# Redesigning a minibinder against an RNase H type-1 domain, one replacement at a time

The target is an RNase H type-1 domain-containing protein from Acereae, and the sequence here may be only one domain of it. RNase H enzymes are best known for cutting the RNA strand of RNA–DNA hybrids.

MVNSPGFYRVVWHPPTGTNCIKVNVDGCSKGNPGPAGCGGVFRVDNGRYIGAFAANLGFKDSVFAELMGIIMAVELAHSRRWRNLWIESDSTMALKLLTTDSLHKVPAELVDRWLKCKSLVQEMDISCSHVYREGNVVADILANMGLCFPLPVWLECPPAPIHRDLVHDSLGLPRYRIIQSH: target sequenceThe binder is a minibinder of 71 residues: a long first helix, a loop, and a second helix. Its starting sequence is: MSLEKLKKIREEMEADLAELMRKEEALLDKAERTAIWPYDVSEEDKAEQRRLNAEAIAMGEKYERKVKAVL

Here is the predicted structure of the unmutated complex.
């Protein structure tokens, strides 16, 4: 409180360069564990939307859902021959699992698929970053939308619930965290 | 006495931030009305965001200086 009044500005950053595709991923689990979904949005320079996915995961915990977001993003990018992929997530655990050889906390039912995902990553030019949840809003909406579909979906056109946040991100507008100190 | 000064600085900062957030919301409203899939925003709107971002940075520096002057 006494040091300074303040706020954090959280900004989503677009990929740069003509061949880099950025995917923001997220997972959700209502009640954790509970009804779970995952989703992700692929964008290129200037934040231009090129596709998204959303999936119902059934009854799972949040770790399962966040890893599935990464798995599906890699599988979809690989099948589309999108070799230069920037993966961004608000889950530091999921990113650590992706960038190391550890299987710590990977759900047993995902281990084989996770290992295959890591082998696909070796065929690609992958980079990773963490973003605070306020910079991952589009992916969060898609993950929650996943609960509404019986099967995983590819969304060629952006669905209405993400339109405003796609514009928000493309403008580079911040979302604010007010520092509360007393 | 310096606690009272810190309270006034916080109130001033919150008012300035509220005004900046109103400008940012207005820009977003405008950009949303004019954005066409695949959600390319206009260069005019990007330029306005850059001006607002510079304003946000200046605000942070202003209030950091004010707090330091009281402490």
């Amino acid at each position: 409180m006494v040091n300074s009044p303040g706020f954090y500005r959280v900004v989503w950053h677009p990929p740069t360069g003509t061949n880099c595709i950025k995917v923001n991923v997220d997972g959700c689990s209502k009640g954790n564990p509970g009804p779970a979904g995952c989703g992700g949005v692929f964008r290129v320079d200037n934040g231009r939307y090129i596709g998204a996915f959303a999936a119902n995961l059934g009854f799972k915990d949040s770790v399962f859902a966040e890893l599935m977001g990464i798995i599906m993003a890699v599988e979809l990018a690989h099948s589309r021959r999108w070799r230069n992929l920037w993966i961004e997530s608000d889950s530091t655990m999921a990113l650590k699992l992706l960038t190391t050889d550890s299987l710590h906390k990977v759900p047993a039912e995902l281990v084989d698929r996770w290992l295959k995902c890591k082998s696909l990553v070796q065929e690609m030019d992958i980079s990773c970053s963490h973003v605070y949840r306020e910079g991952n809003v589009v992916a969060d909406i898609l993950a929650n939308m996943g609960l509404c579909f019986p099967l995983p979906v590819w969304l060629e056109c952006p669905p209405a619930p993400i339109h405003r946040d796609l514009v928000h991100d493309s403008l580079g507008l911040p979302r604010y965290r007010i520092i509360q100190s007393h | 006495m310096s606690l009272e000064k810190l309270k006034k600085i916080r109130e001033e900062m919150e008012a300035d931030l509220a005004e900046l957030m109103r400008k940012e919301e207005a820009l977003l409203d405008k950009a949303e009305r004019t954005a066409i899939w695949p959600y390319d925003v206009s260069e005019e709107d990007k330029a306005e965001q850059r001006r607002l971002n510079a304003e946000a940075i200046a605000m942070g520096e202003k209030y950091e200086r004010k707090v330091k002057a009281v402490l």

The site combines a target helix running from about His163 to Leu171, strand residues including Phe7, Arg9, Arg48 and Tyr176, and loops around Pro5 and Gly172 to Pro174. It therefore offers greasy and aromatic surface alongside positively charged arginines. The structures and outcomes below are all computed, not measured, so any binding effect described here is a forecast that may turn out to be mistaken.

Each variant is built on the working design, which is the best version so far.

## Leucine in place of Glu24

Glu24 sits on the binder's first helix. It packs against the target's Leu173, Pro174 and Tyr176, and also hydrogen-bonds to Tyr176. The replacement keeps a mid-sized side chain but removes the charge and the hydrogen-bonding ability.

This variant is computed to be strongly unfavorable, and the working design stays unchanged. The model gives no trustworthy placement for Leu24, so its new contacts can't be read. The lost hydrogen bond is a plausible reason.

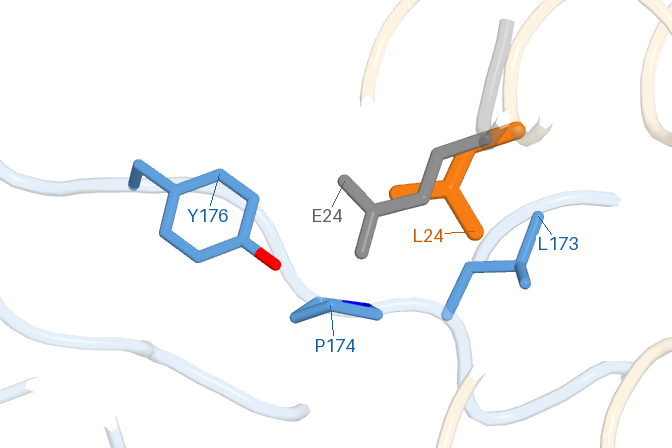
Leucine in place of Glu24, near the target's Leu173, Pro174 and Tyr176, with the old side chain gray, the new one orange and the target's residues blue. Here and below, any dashes link polar atoms that lie close in one sampled model; the text counts only contacts that most of the models share.

## Tyrosine in place of Leu28, with alanine in place of Pro38

Leu28, on the first helix, nestles against the target's Arg164, Val167, His168 and Leu173. Pro38, in the binder's loop, packs against the target's Arg48. One replacement adds a ring and a hydroxyl; the other trims a side chain.

Together they are computed to be strongly unfavorable, so neither is kept. Neither new residue is placed reliably. Tyrosine's extra bulk and polarity may suit this greasy contact poorly, but the pair can't be separated.

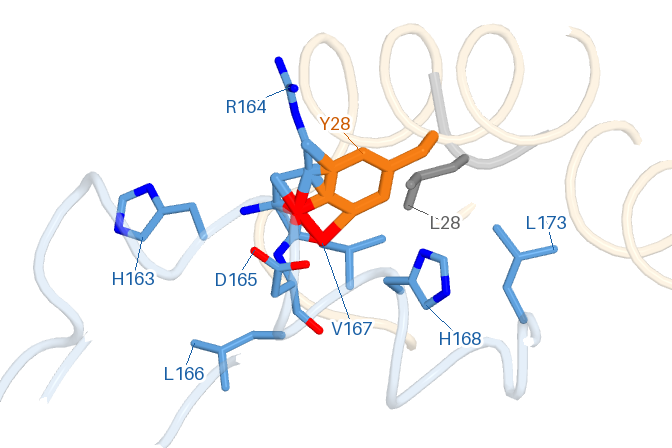
Tyrosine in place of Leu28, near target residues including Arg164, Val167, His168 and Leu173.

## Phenylalanine in place of Leu28, with glycine in place of Leu71

Here Leu28 is replaced by a ring without the hydroxyl. Leu71, the binder's last residue, has no steady contact with the target.

The outcome is computed to be unfavorable, and the working design stands. Phe28 keeps all of Leu28's contacts and adds the target's Leu171, while Gly71 touches nothing. Elsewhere, the binder's Glu25 and Asp29 lose their salt bridges with the target's Arg164, and Met13 loses Phe7. Glu24 gains a salt bridge with the target's Arg9, and Leu27 gains packing on Leu171. Perhaps the larger ring disturbs its charged neighbors, though two replacements were made at once.

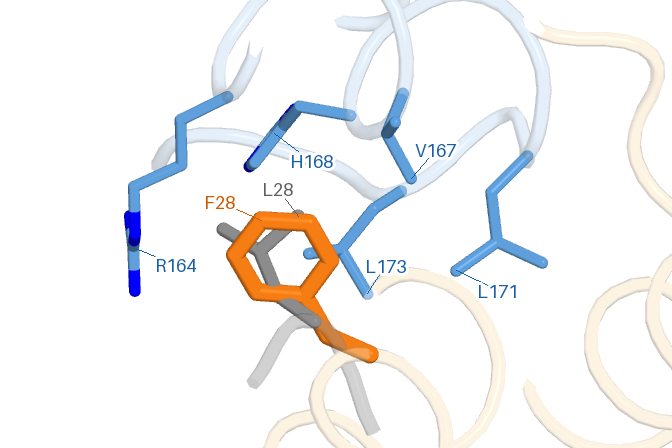
Phenylalanine in place of Leu28, near the target's Arg164, Val167, His168, Leu171 and Leu173.

## Valine in place of Leu71

This variant changes the chain end alone, swapping one greasy side chain for a smaller one. Leu71 makes no steady contact beforehand.

It is computed to be neutral, and leucine stays. Val71 doesn't reach the target either, which fits the result. The binder's Lys46 does lose its hydrogen bond to the target's Asn46, with no visible penalty.

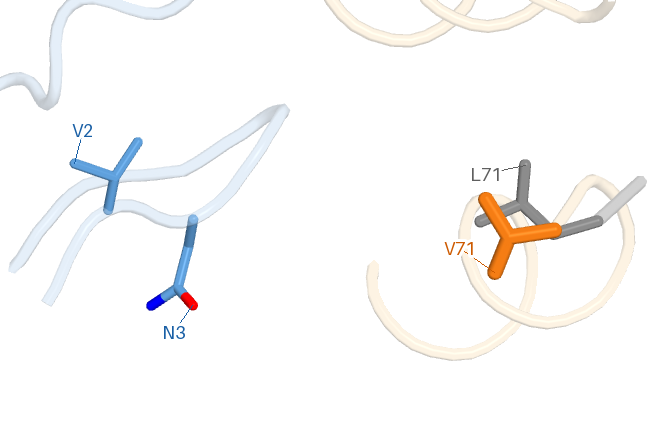
Valine in place of Leu71, with the target's Val2 and Asn3 drawn.

## Alanine in place of Tyr39

Tyr39 lies in the binder's loop. It packs against the target's Pro158, His163, Leu166 and Val167, and hydrogen-bonds to His163. Alanine removes nearly all of that side chain.

The variant is computed to be neutral, so Tyr39 remains. Ala39 has no steady contact, yet the binder's Leu6 gains packing on Pro5, and Arg10 gains packing on Ser181 and a hydrogen bond to the backbone of Ile179. Those gains may offset the loss.

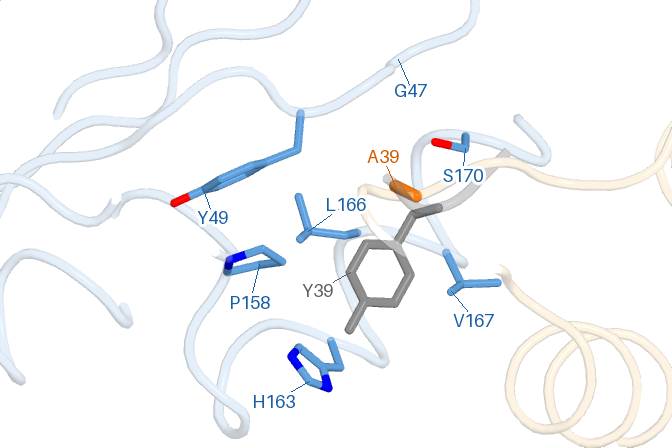
Alanine in place of Tyr39, near target residues including Pro158, His163, Leu166 and Val167.

## Leucine in place of Glu32

Glu32, toward the end of the first helix, packs on the target's Arg164 and forms a salt bridge with it. Leucine has similar size but no charge.

This replacement is computed to be unfavorable and isn't carried forward. Leu32 still packs on Arg164 and also reaches Val167. The likely cost is the lost salt bridge, which greasy contact doesn't appear to repay.

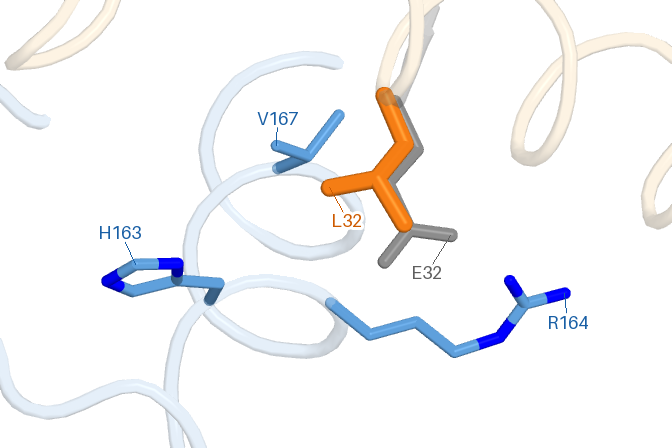
Leucine in place of Glu32, near the target's His163, Arg164 and Val167.

## Methionine in place of Leu71

The chain end changes again, this time to a longer, more flexible side chain. Leu71 still has no steady contact to lose.

Again the change is computed to be neutral, and the working design keeps leucine. Met71 only grazes the target's Met1, probably too little contact to matter.

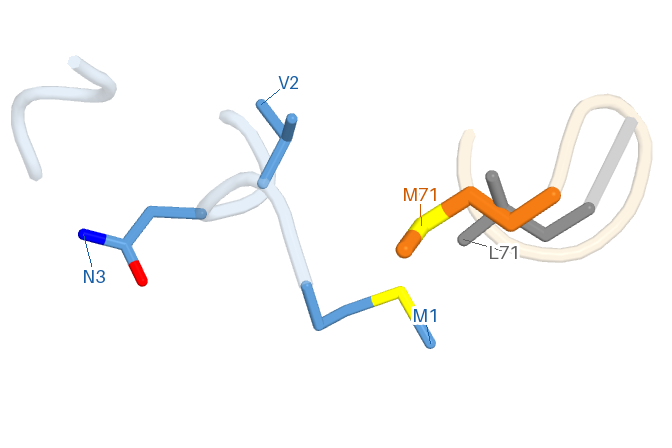
Methionine in place of Leu71, with the target's Met1, Val2 and Asn3 drawn.

## Leucine in place of Met59

Met59, on the second helix, packs on the target's Phe7. Leucine is also greasy, but more compact and branched.

The variant is computed to be favorable, and Leu59 joins the working design. It still packs on Phe7. The binder's Arg10 gains a hydrogen bond to the backbone of the target's Ile179, while Lys46 loses its bond to Asn46. These contacts don't fully explain the gain; leucine's shape may simply suit the spot better.

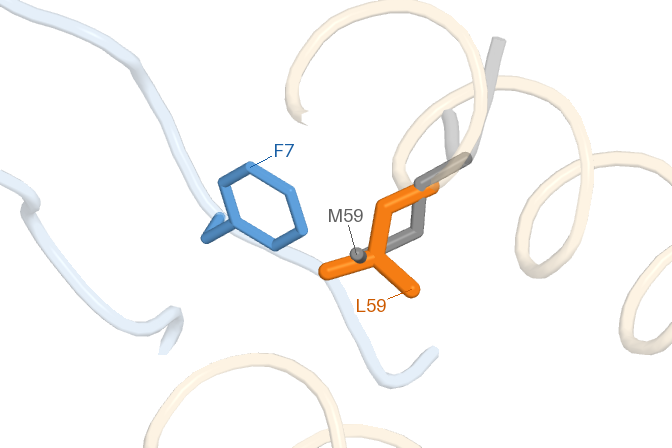
Leucine in place of Met59, beside the target's Phe7.

## Phenylalanine in place of Val41

Val41, in the binder's loop, packs on the target's Ser170 and Leu171. Phenylalanine is far larger and aromatic.

On top of Leu59, this replacement is computed to be favorable, and Phe41 is carried forward. It keeps both contacts and adds the target's Val167. Nearby, the binder's Leu27 gains Leu171, Ala56 gains Tyr176, and Ile57 gains Arg9. The likely reason is that the bigger side chain covers more greasy surface.

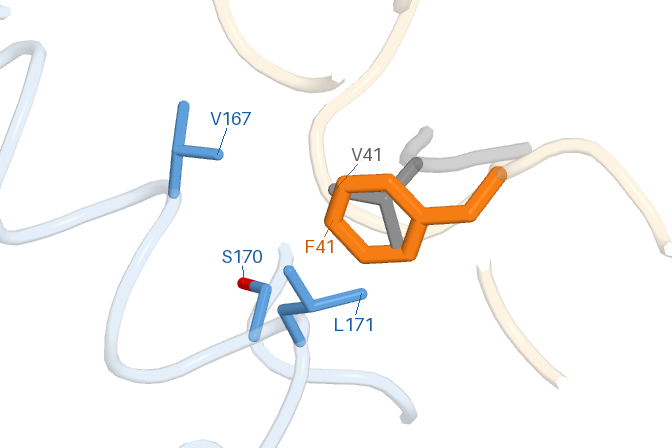
Phenylalanine in place of Val41, near the target's Val167, Ser170 and Leu171.

## Phenylalanine in place of Tyr39, with leucine in place of Phe41

In the working design, Tyr39 now packs on the target's Asn46 and Arg48, while Phe41 covers Val167, Ser170 and Leu171. This variant strips the hydroxyl from one loop residue and the ring from the other.

The pair is computed to be unfavorable, and both original residues stay. Phe39 moves onto Val167 and Ser170, while Leu41 keeps only Ser170 and Leu171. The binder's Ala56 and Ile57 lose their contacts with Tyr176 and Arg9. One ring seems a poor substitute for the other, but the two effects can't be told apart.

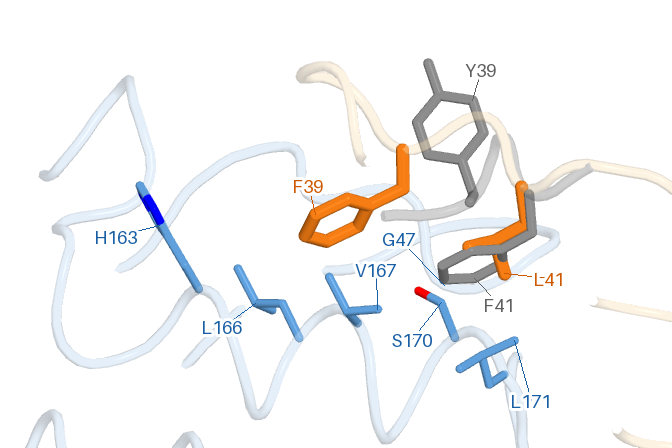
Phenylalanine in place of Tyr39 and leucine in place of Phe41, with the old binder laid onto the new pose and target residues including Val167, Ser170 and Leu171 drawn.

## Aspartate in place of Met21

Met21, midway along the first helix, packs on the target's Tyr176. Aspartate is shorter and negatively charged.

The replacement is computed to be unfavorable, so methionine stays. Asp21 makes no steady contact. The binder's Gln49, Ile57 and Leu59 also lose packing on Leu173, Arg9 and Phe7, respectively. A small charged group probably can't replace greasy packing against an aromatic ring.

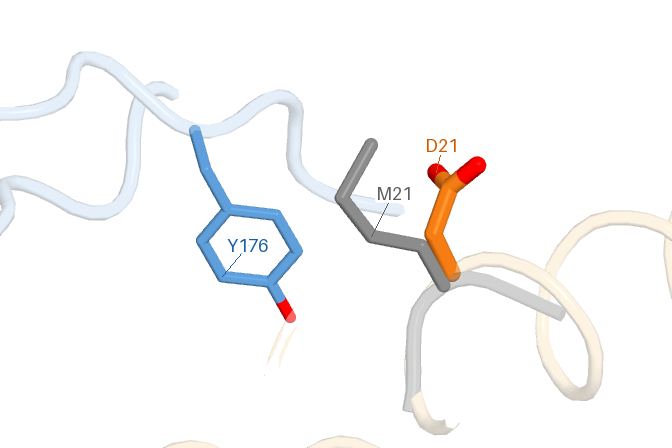
Aspartate in place of Met21, near the target's Tyr176.

## Alanine in place of Leu71

The chain end is trimmed to a small side chain. In the current working design, Leu71 just brushes the target's Ser4.

This is computed to be neutral, and leucine is retained. Ala71 has no steady contact, which suggests that the faint touch contributed little.

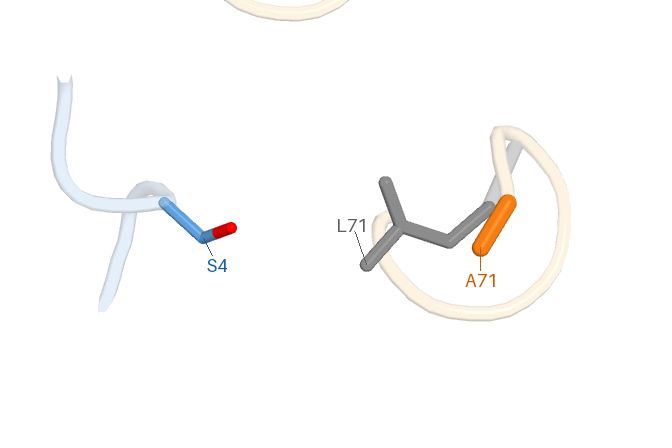
Alanine in place of Leu71, near the target's Ser4.

## Serine in place of Met13, with lysine in place of Asp29

Both positions are on the first helix. Met13 packs on the target's Pro5, Gly6 and Phe7, and Asp29 forms a salt bridge with Arg164. One replacement swaps grease for a small polar group; the other reverses a charge.

Together they are computed to be strongly unfavorable, and neither is adopted. Ser13 hydrogen-bonds to the backbone of Pro5, and Lys29 only skims Arg164. Leu6 and Ile9 lose Pro5, and Arg10 loses its bond to the backbone of Asn3. New packing by Leu27, Glu32 and Trp37 doesn't compensate. Lost greasy contact and like charges meeting may both contribute, in unknown shares.

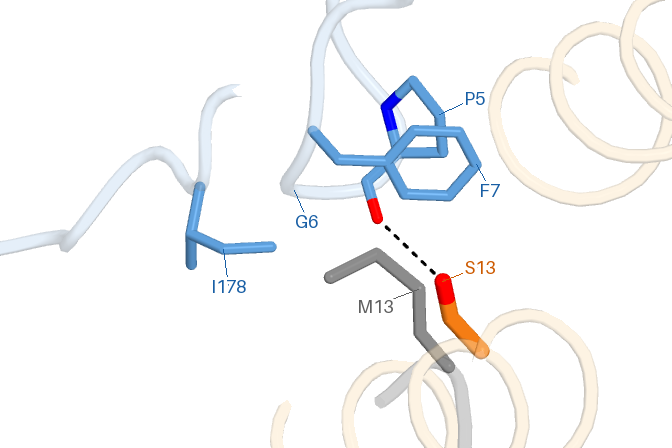
Serine in place of Met13, near the target's Pro5, Gly6, Phe7 and Ile178.

## Histidine in place of Leu59

Leu59 packs on the target's Phe7. Histidine brings a ring, but a polar one.

The result is computed to be strongly unfavorable, so Leu59 stays. His59 still packs on Phe7, but the binder's Leu6 loses Pro5, and Arg10 loses both Ser181 and its bond to the backbone of Asn3. Histidine's polarity is a likely problem in this greasy spot.

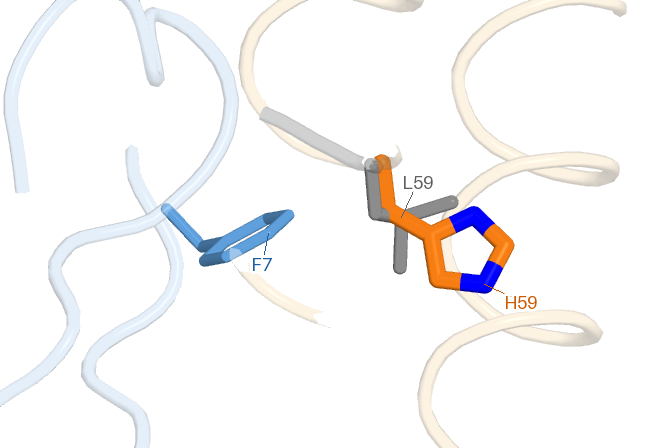
Histidine in place of Leu59, beside the target's Phe7.

## Serine in place of Trp37, with lysine in place of Glu61

Trp37 is in the binder's loop and Glu61 on the second helix. In the working design, neither has a steady contact with the target. One replacement removes a large ring, and the other reverses a charge.

The pair is computed to be favorable, and both replacements are carried forward. Neither new residue touches the target, but the backbone of the neighboring Pro38 gains a hydrogen bond to Ser170. That may help, though the contacts leave much unexplained, and the credit can't be divided.

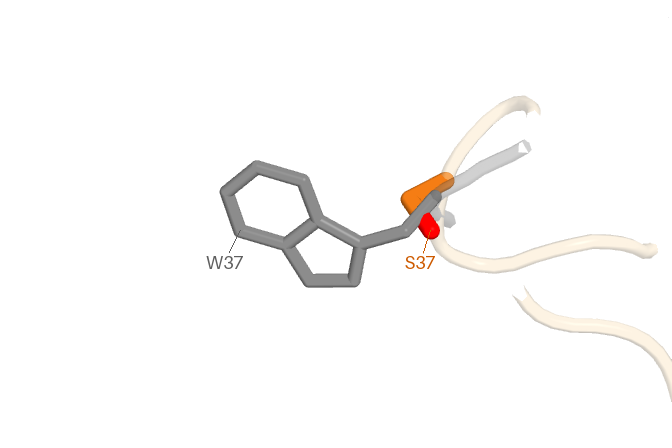
Serine in place of Trp37, with no target residue close enough to be drawn.

## The best design

The best design is this last one, carrying Ser37, Phe41, Leu59 and Lys61. Against the starting design, it is computed to be strongly favorable, with a confidently modelled interface. Its sequence is: MSLEKLKKIREEMEADLAELMRKEEALLDKAERTAISPYDFSEEDKAEQRRLNAEAIALGKKYERKVKAVL

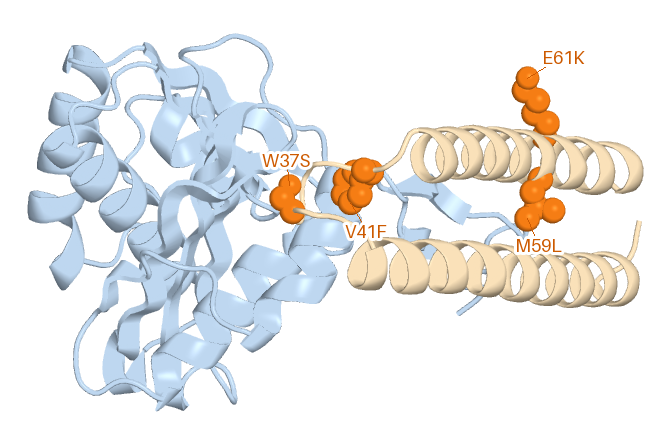
The whole final complex, with the target pale blue, the binder pale orange and the side chains that differ from the start shown as orange spheres.

## What this target wants from a binder

The predictions favor a greasy stripe along the first helix, where Met13, Leu17 and Met21 face the target's Phe7 and Tyr176. Aspartate at 21 is unfavorable; serine at 13 was tried only alongside another change. On the second helix, position 59 favors leucine over methionine, and histidine fares badly.

Acidic side chains suit the target's Arg164. Glu32 is better kept than swapped for leucine, and Glu25 and Asp29 make similar salt bridges, though 25 was never varied and 29 only in a pair. Glu24 also looks important, probably for its hydrogen bond to Tyr176.

Position 28 appears to prefer leucine to larger rings, although both rings arrived with a second replacement. In the loop, phenylalanine at 41 beats valine by covering Val167, Ser170 and Leu171. Tyr39 could be cut to alanine without predicted cost in the starting design, so its contacts may matter less than they appear to.

Position 71 tolerates valine, methionine or alanine, so it is a poor place to seek gains. Serine at 37 and lysine at 61 are favored only as a pair. Above all, the predictions advise against putting polar groups into the greasy stripe or removing the acids that face arginine.